# Single-residue edits to a minibinder against a macro domain

The target was a macro domain-containing protein, possibly represented by just one of its domains, with the sequence: MVEFVIGTDIFKHDGDLYLITVNCIGVMGAGLAKSFKEMHPDLYERYRHDCKMKMITIGNPVIYQADNGKRYMMFPTKDRWQDPSQASYISAGLTWMVDSVGEGEEIDPKWKIVIPPLGCANGGLNFNEVRETIKTFGEAMPNPIVVVYPPWMESSETWD

The starting design was a 94-residue minibinder with the sequence: NDEKSNLTKKQAKKLLKGVKELPNGKEYLKEMIDLSKDKDMSPDDVVDDMVFKYDNFYDVVEKVQEDAAKEGDDNGEKVTSDEFIELLEEALNQ

In silico complex, binder last:
């Protein structure tokens, strides 16, 4: 079941796994990724290292567990920080999630998953299209899914 | 090679200005020229290589990303490999 709710801070929404929009070269200078870096500098250092080792690539997210008991998925929406997001990057990462859910797998089927508007802020993708993509893939998962998006993305004049 | 990068000319200029201000900025600019010319690397590949190698170069790139996001500077003319080399040489020579 995929729910769409209005909110400006995904970290205020209760869940087990939070998707963090990232690039694959290890730069967290803007948007949600910068907020995450400020909250979890130790996990930021892991992300940077894992990018260096080519472990985080388009379609290949990585999940970290924080000291607070929450989990954070480094979900690539850009290859390089200067690249635009592409709809295919979103689909590739969501496909990985569908393929990775199960008992004893990377994603526990009971986890509540909190998803930002993937690639729609600095990445430039249209939220109306991305929401349909998330809905389609999320309905293939057993997990409760909430997509948290800001109120200004309700219109065609969505801003980053 | 005249391949365009996803880096705009404005972003490239800001990056190289920030790099030049680093204590070892001249060494970085020379290394980037070598990568561009001797290794025939694209501007995007050069920047990636330097980001992976050097923490203070990484910090410059983070600042450029932050500034670009605030200014909405994603739609400018993209830099070519030849133009990037010219900017590198200009930055090295002040």
């Amino acid at each position: 079941m995929v729910e769409f709710v209005i909110g400006t801070d995904i970290f205020k929404h209760d869940g087990d796994l939070y998707l963090i929009t990232v690039n694959c070269i290890g730069v967290m200078g803007a948007g949600l990724a910068k907020s995450f870096k400020e909250m979890h500098p130790d996990l930021y250092e892991r992300y940077r290292h894992d990018c260096k080792m080519k472990m985080i690539t388009i379609g290949n997210p990585v999940i970290y567990q924080a000291d607070n008991g929450k989990r954070y998925m480094m979900f690539p929406t850009k290859d390089r920080w200067q690249d635009p997001s592409q709809a295919s990057y979103i689909s590739a990462g969501l496909t990985w999630m569908v393929d990775s859910v199960g008992e004893g797998e990377e994603i526990d089927p009971k986890w509540k998953i909190v998803i930002p508007p993937l690639g729609c802020a600095n990445g430039g993708l249209n939220f109306n299209e991305v929401r349909e993509t998330i809905k389609t893939f999320g309905e293939a998962m057993p997990n409760p899914i909430v997509v948290v998006y800001p109120p200004w993305m309700e219109s065609s004049e969505t801003w980053d | 090679n005249d391949e365009k990068s996803n880096l705009t000319k404005k972003q490239a200029k800001k990056l190289l200005k920030g790099v030049k201000e680093l204590p070892n900025g001249k060494e970085y600019l020379k290394e980037m020229i070598d990568l561009s010319k001797d290794k025939d690397m694209s501007p995007d590949d050069v920047v990636d290589d330097m980001v992976f190698k050097y923490d203070n170069f990484y910090d410059v790139v983070e600042k450029v990303q932050e500034d670009a996001a605030k200014e909405g500077d994603d739609n400018g003319e993209k830099v070519t490999s030849d133009e990037f080399i010219e900017l590198l040489e200009e930055a090295l020579n002040q």

The site on the target comprised the loops Cys24 to Ala30 and Arg80 to Asp83, together with Asn122 and helical residues including Lys34, Lys37, Tyr44, Arg48, Cys51 and Lys52. All structures and changes in binding were computed, and none was measured at the bench. Each mutant was made from, and compared with, the parent sequence, meaning the best design up to that point. The first parent was the starting design, which could not be placed reliably on the target.

1. Changing Asn6 to Lys, in a binder loop, lowered the predicted affinity. The edit replaced a short, neutral amide with a long, positively charged side chain. Neither parent nor mutant had a dependable position on the target, so contacts could not explain the result. Asn6 was kept.

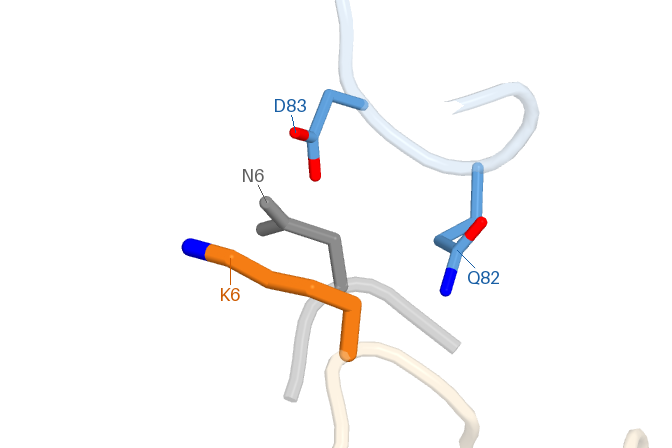
Asn6 to Lys, with the old side chain in gray, the new one in orange and target Gln82 and Asp83 in blue. Dashes in these pictures mark polar contacts in a single prediction; some don't hold up in repeat predictions, and the text doesn't count them.

2. With Val61 to Tyr, in helix 4, the binder was predicted to bind worse. A small branched side chain became a large aromatic one, but the binding mode remained uncertain and offered no structural explanation. The parent sequence was unchanged.

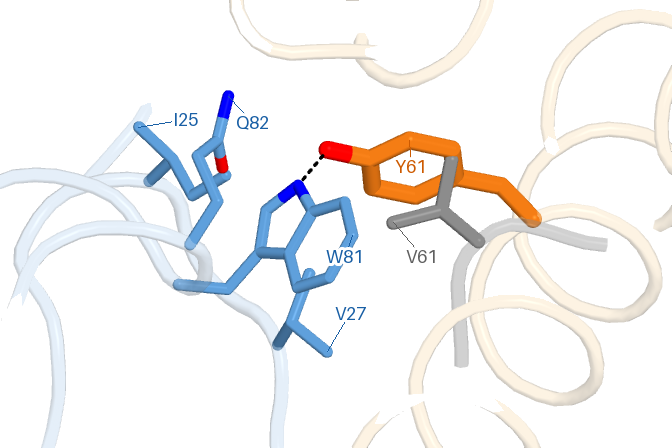
Val61 to Tyr, shown with target Ile25, Val27, Trp81 and Gln82.

3. Predicted affinity rose with Asp74 to Tyr, in a binder loop. The binder now took up a defined position, in which Tyr74 lay against target Asn122. An aromatic ring offers a broader contact surface than a short carboxylate, and this may have helped to settle the complex. The mutant became the parent sequence.

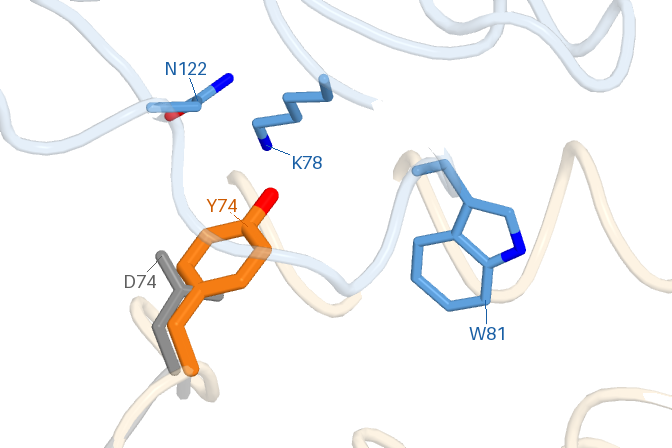
Asp74 to Tyr, shown with target Lys78, Trp81 and Asn122.

4. The binder loop edit Leu7 to Phe reduced the predicted affinity. Leucine had rested against target Trp81 and Gln82, and phenylalanine touched the same residues. The rigid ring may have fitted there less comfortably, although the contacts themselves gave no reason for the decline. Leu7 was retained.

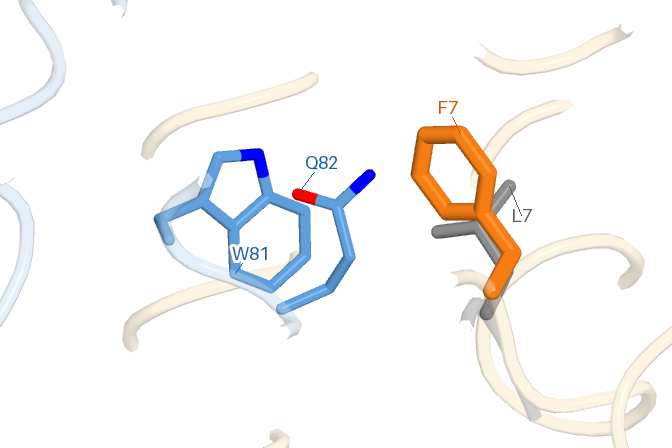
Leu7 to Phe, shown with target Trp81 and Gln82.

5. The Asp40 to Gly mutant was predicted to bind better. This binder loop position made no consistent contact with the target before or after the edit, and elsewhere binder Val61 lost its contact with target Val27. Neither observation explained the gain, which might have come indirectly from the greater backbone freedom of glycine. Gly40 was carried forward alongside Tyr74.

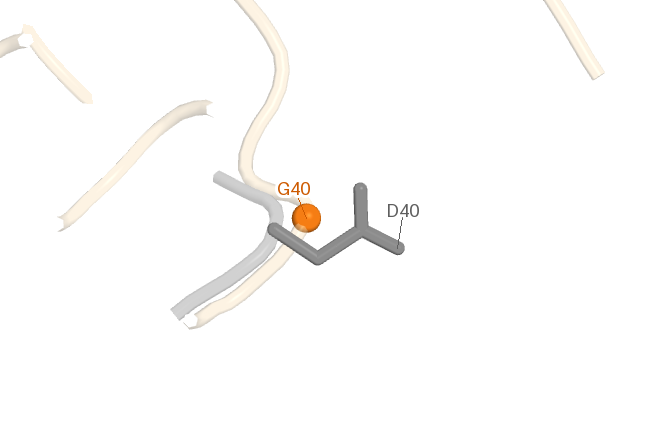
Asp40 to Gly, with no target residue near enough to be drawn.

6. Predicted affinity fell sharply on changing Asp48 to Leu in binder helix 3. The aspartate had lain against target Arg80 and formed a salt bridge with it, whereas the mutant could no longer be placed with confidence. Leucine has a similar branched shape but no charge, which suggested that the ion pair helped to anchor the helix. The edit was discarded.

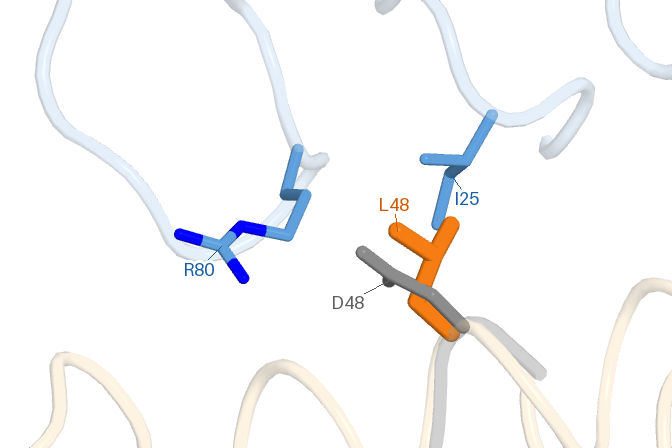
Asp48 to Leu, shown with target Ile25 and Arg80.

7. Asp44 to Gly, also in binder helix 3, caused a large drop in predicted affinity. Asp44 had contacted target Arg80 and hydrogen-bonded to target Gln82, while glycine only grazed them. Binder Asn6 and Leu7 also lost contact with Gln82, and binder Gln11 with target Trp81, although binder Val61 regained target Val27. These losses apparently outweighed any relief from removing a negative charge near target Asp83, and glycine may also have loosened the helix. Asp44 stayed.

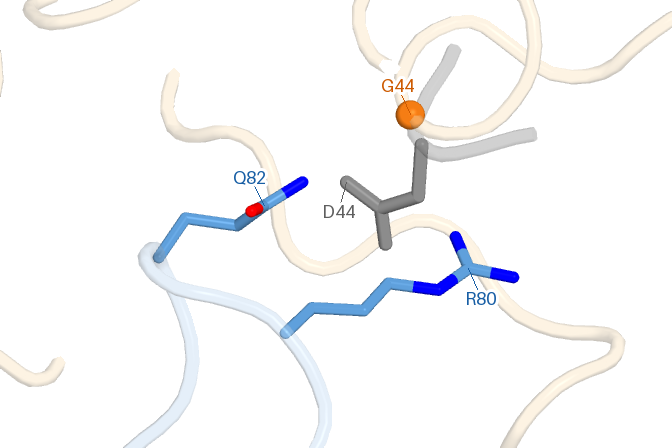
Asp44 to Gly, shown with target Arg80 and Gln82.

8. After Asp55 to Glu, in helix 4, the binder was predicted to bind far worse. Asp55 had formed a salt bridge with target Arg48, and the mutant had no well-defined binding mode. Because glutamate keeps the charge and adds only a methylene group, this pairing seemed to depend on exactly where the carboxylate was held. The parent sequence kept its aspartate.

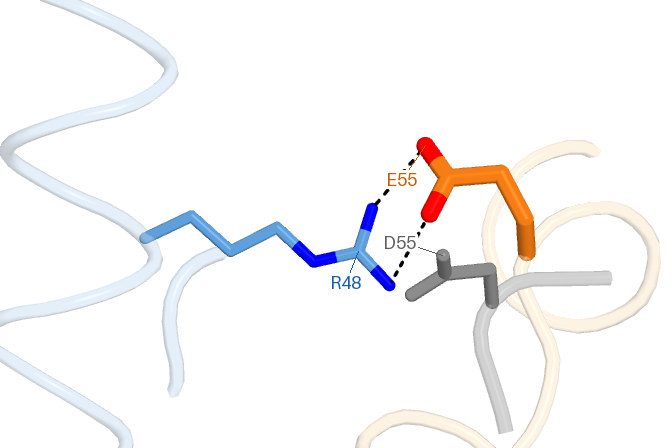
Asp55 to Glu, shown with target Arg48.

9. Shortening Gln65 to Asn, in binder helix 4, lowered the predicted affinity greatly. The glutamine had nestled among target Val27, Gly29, Ala30 and Trp81 and hydrogen-bonded to the Gly29 backbone. With asparagine, the position of the whole binder became uncertain. The same amide on a shorter stem probably could not reach the target loop, and the edit was dropped.

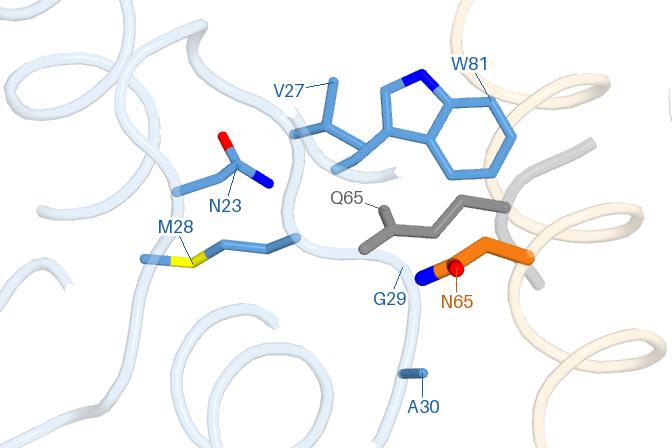
Gln65 to Asn, shown with target residues including Val27, Gly29, Ala30 and Trp81.

10. Gln65 to Met gave a mutant predicted to bind much worse. Methionine still touched target Val27, Gly29 and Trp81, but lost Ala30 and the backbone hydrogen bond. Elsewhere, binder Leu7 and Gln11 parted from target Gln82 and Trp81, respectively. Binder Asp44 gained a salt bridge to target Arg80, binder Val61 a contact with target Val27, and binder Tyr74 a hydrogen bond to target Asn122, without making up the difference. Length without an amide thus appeared insufficient, and Gln65 remained.

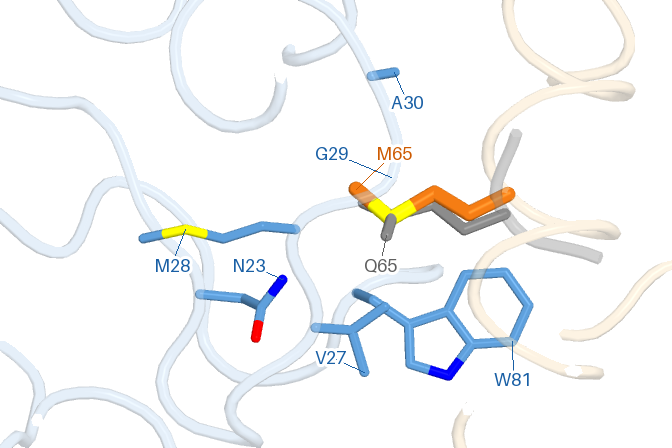
Gln65 to Met, shown with target Asn23, Val27 to Ala30 and Trp81.

11. Predicted affinity rose sharply with Tyr58 to His, in binder helix 4. Histidine preserved the hydrogen bond to the backbone of target Gly26 and the contacts with target Tyr44 and Arg48. It gave up the tyrosine's hydrogen bond to Tyr44 and its packing against target Gly26 and Val27. At the same time, binder Val61 came into contact with Val27, and binder Glu62 settled against Tyr44. The smaller ring may therefore have let neighbouring residues seat more closely while still satisfying the target backbone. His58 joined Gly40 and Tyr74 in the parent sequence.

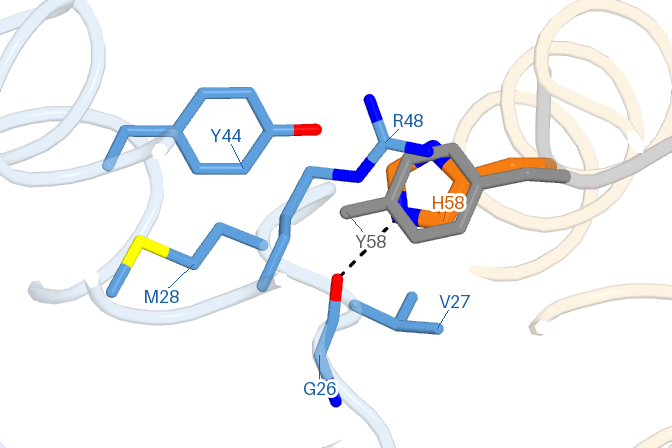
Tyr58 to His, shown with target Gly26, Val27, Met28, Tyr44 and Arg48.

12. Glu62 to Asp, a turn further along binder helix 4, brought a steep fall in predicted affinity. Aspartate kept the salt bridge with target Lys37 and the hydrogen bonds to target Tyr44 and the Met28 backbone. However, where glutamate had fitted against target Val27, Met28, Gly29 and Tyr44, aspartate did so only against Gly29. That lost surface probably mattered, even though binder His58 gained packing with target Gly26 and binder Gln65 a hydrogen bond to the backbone of target Ala30. Glu62 was retained.

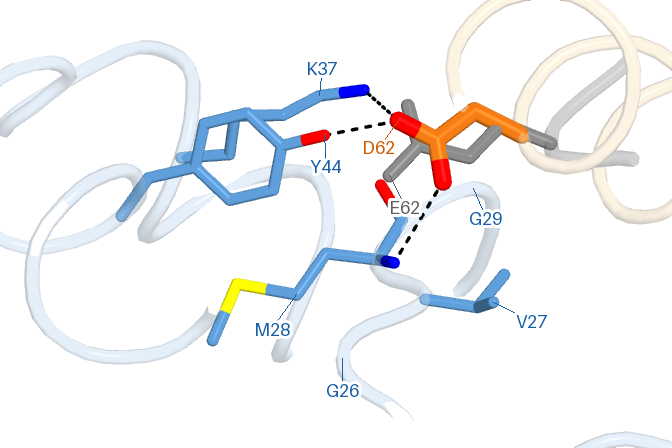
Glu62 to Asp, shown with target Gly26 to Gly29, Lys37 and Tyr44.

13. The Phe52 to Ala mutant, altered in binder helix 3, was predicted to bind worse. Phenylalanine had covered target Ile25, Cys51 and Lys52, with a backbone hydrogen bond to that lysine, whereas alanine only brushed the lysine. Binder Asp48 also lost its packing against Ile25, as did binder His58 and Glu62 against target Tyr44. The ring seemed both to fill a nonpolar patch and to support other contacts, and it was kept.

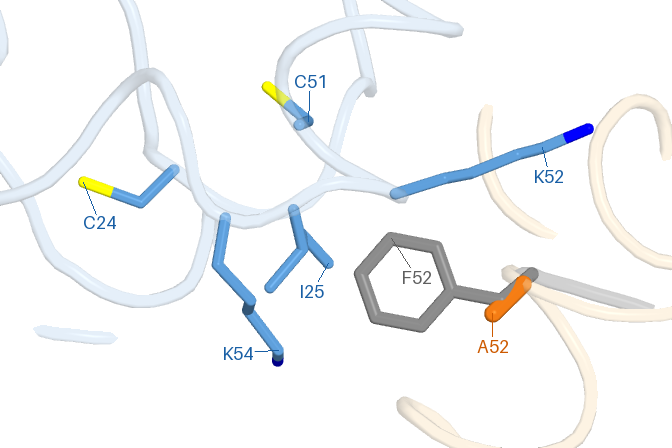
Phe52 to Ala, shown with target Cys24, Ile25, Cys51, Lys52 and Lys54.

14. Changing binder Phe52 to Lys cut the predicted affinity by a large margin. Like alanine, lysine made only glancing contact with target Lys52 and left target Ile25 and Cys51 without their aromatic partner. It also brought a positive charge to a region containing target Lys52 and Lys54, which might explain the heavier penalty. The edit was not adopted.

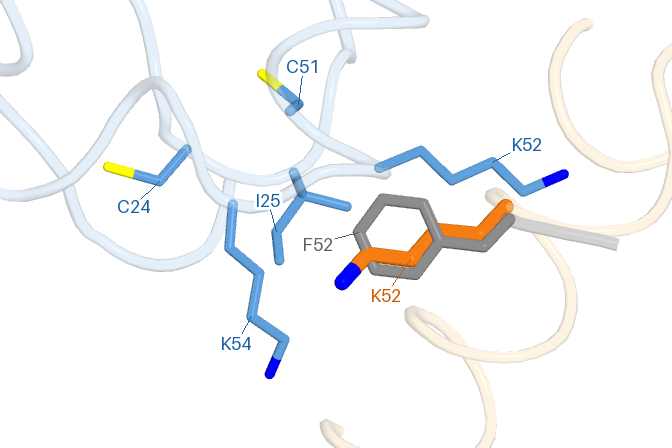
Phe52 to Lys, shown with target Cys24, Ile25, Cys51, Lys52 and Lys54.

15. Gln65 to Met, now made in the parent sequence containing His58, lowered the predicted affinity. This time methionine matched the glutamine's packing against target Val27, Gly29, Ala30 and Trp81, but the hydrogen bond to the Gly29 backbone was absent, and binder Glu62 lost contact with Gly29. The penalty was milder than in mutant 10, yet its recurrence pointed to a role for that hydrogen bond. Gln65 was again kept.

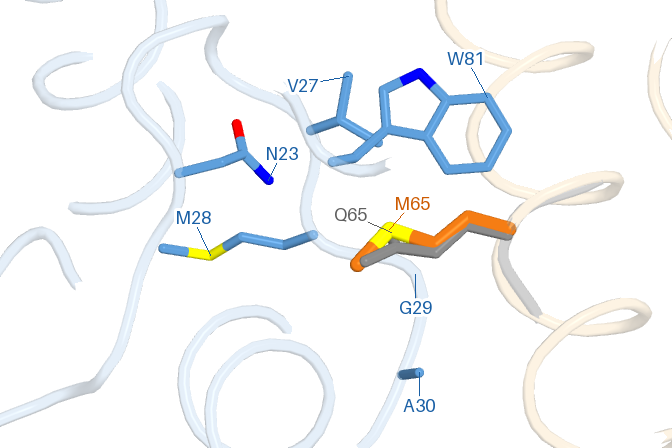
Gln65 to Met, shown with target residues including Val27, Gly29, Ala30 and Trp81.

16. Val61 to Tyr, repeated in the current parent sequence, left the binder predicted to bind worse. Valine had sat against target Val27 and Trp81. Tyrosine kept both, reached target Ile25 and hydrogen-bonded to target Trp81 and Gln82. Binder Asp55 and Asp59 also gained polar interactions with target Arg48, and binder His58 exchanged target Tyr44 for Val27. However, binder Glu62 and Tyr74 no longer rested against target Gly29 and Asn122, respectively. The bulky ring may have gained its local contacts by shifting the rest of the interface. Val61 stayed.

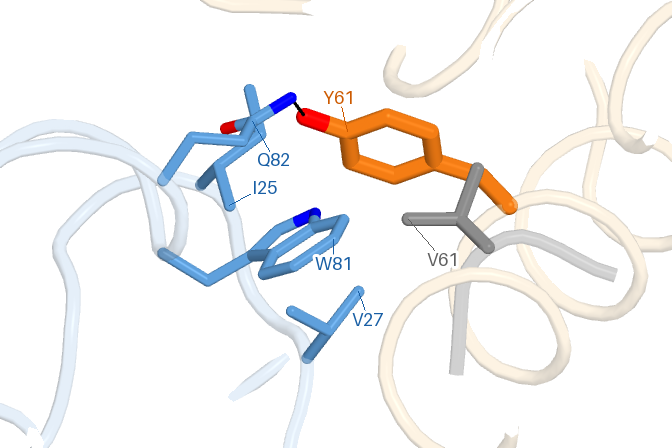
Val61 to Tyr, shown with target Ile25, Val27, Trp81 and Gln82.

The best design overall was mutant 11, which combined Asp40 to Gly, Tyr58 to His and Asp74 to Tyr. It had a confidently modelled interface and was predicted to bind far better than the starting design. Its sequence was: NDEKSNLTKKQAKKLLKGVKELPNGKEYLKEMIDLSKDKGMSPDDVVDDMVFKYDNFHDVVEKVQEDAAKEGDYNGEKVTSDEFIELLEEALNQ

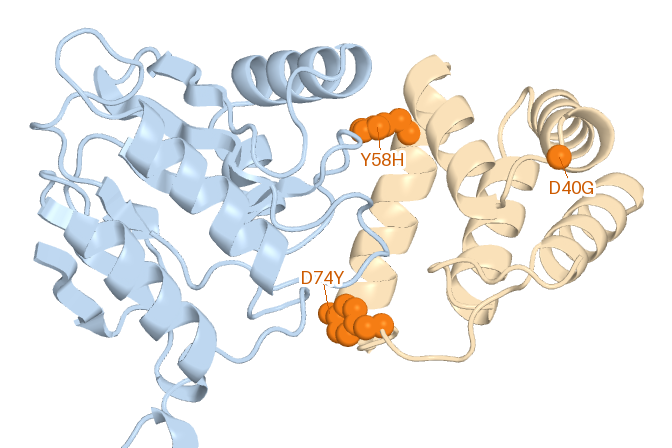
The final complex, with the target in pale blue, the binder in pale orange and the side chains that differ from the start as orange spheres.

The predictions favored a binder whose helix 4 fitted closely along the target loop from Gly26 to Ala30 and hydrogen-bonded to its backbone. On the binder, this meant a compact polar ring at His58, a small hydrophobic side chain at Val61, a long acid at Glu62 and a long amide at Gln65. Around that core, they favored aspartates at binder positions 48 and 55, paired with target Arg80 and Arg48, and at position 44, bonded to target Gln82. Broad or nonpolar side chains were preferred where binder Phe52 met target Ile25 and Cys51, binder Leu7 met target Trp81, and binder Tyr74 met target Asn122. Glycine was favored at binder loop position 40, which lacked any lasting target contact. Binder Asp45 and Glu66 formed further salt bridges with target Arg80 and Lys34, but their importance was not tested.

The predictions disfavored removing the binder's acids at positions 44 and 48, replacing the ring at 52 (especially with a positive charge), giving up the amide at 65, and introducing lysine at 6 or larger aromatic side chains at 7 and 61. They also argued against treating conservative edits as safe: at positions 55, 62 and 65, a difference of one methylene group was enough to cause a large loss of predicted affinity.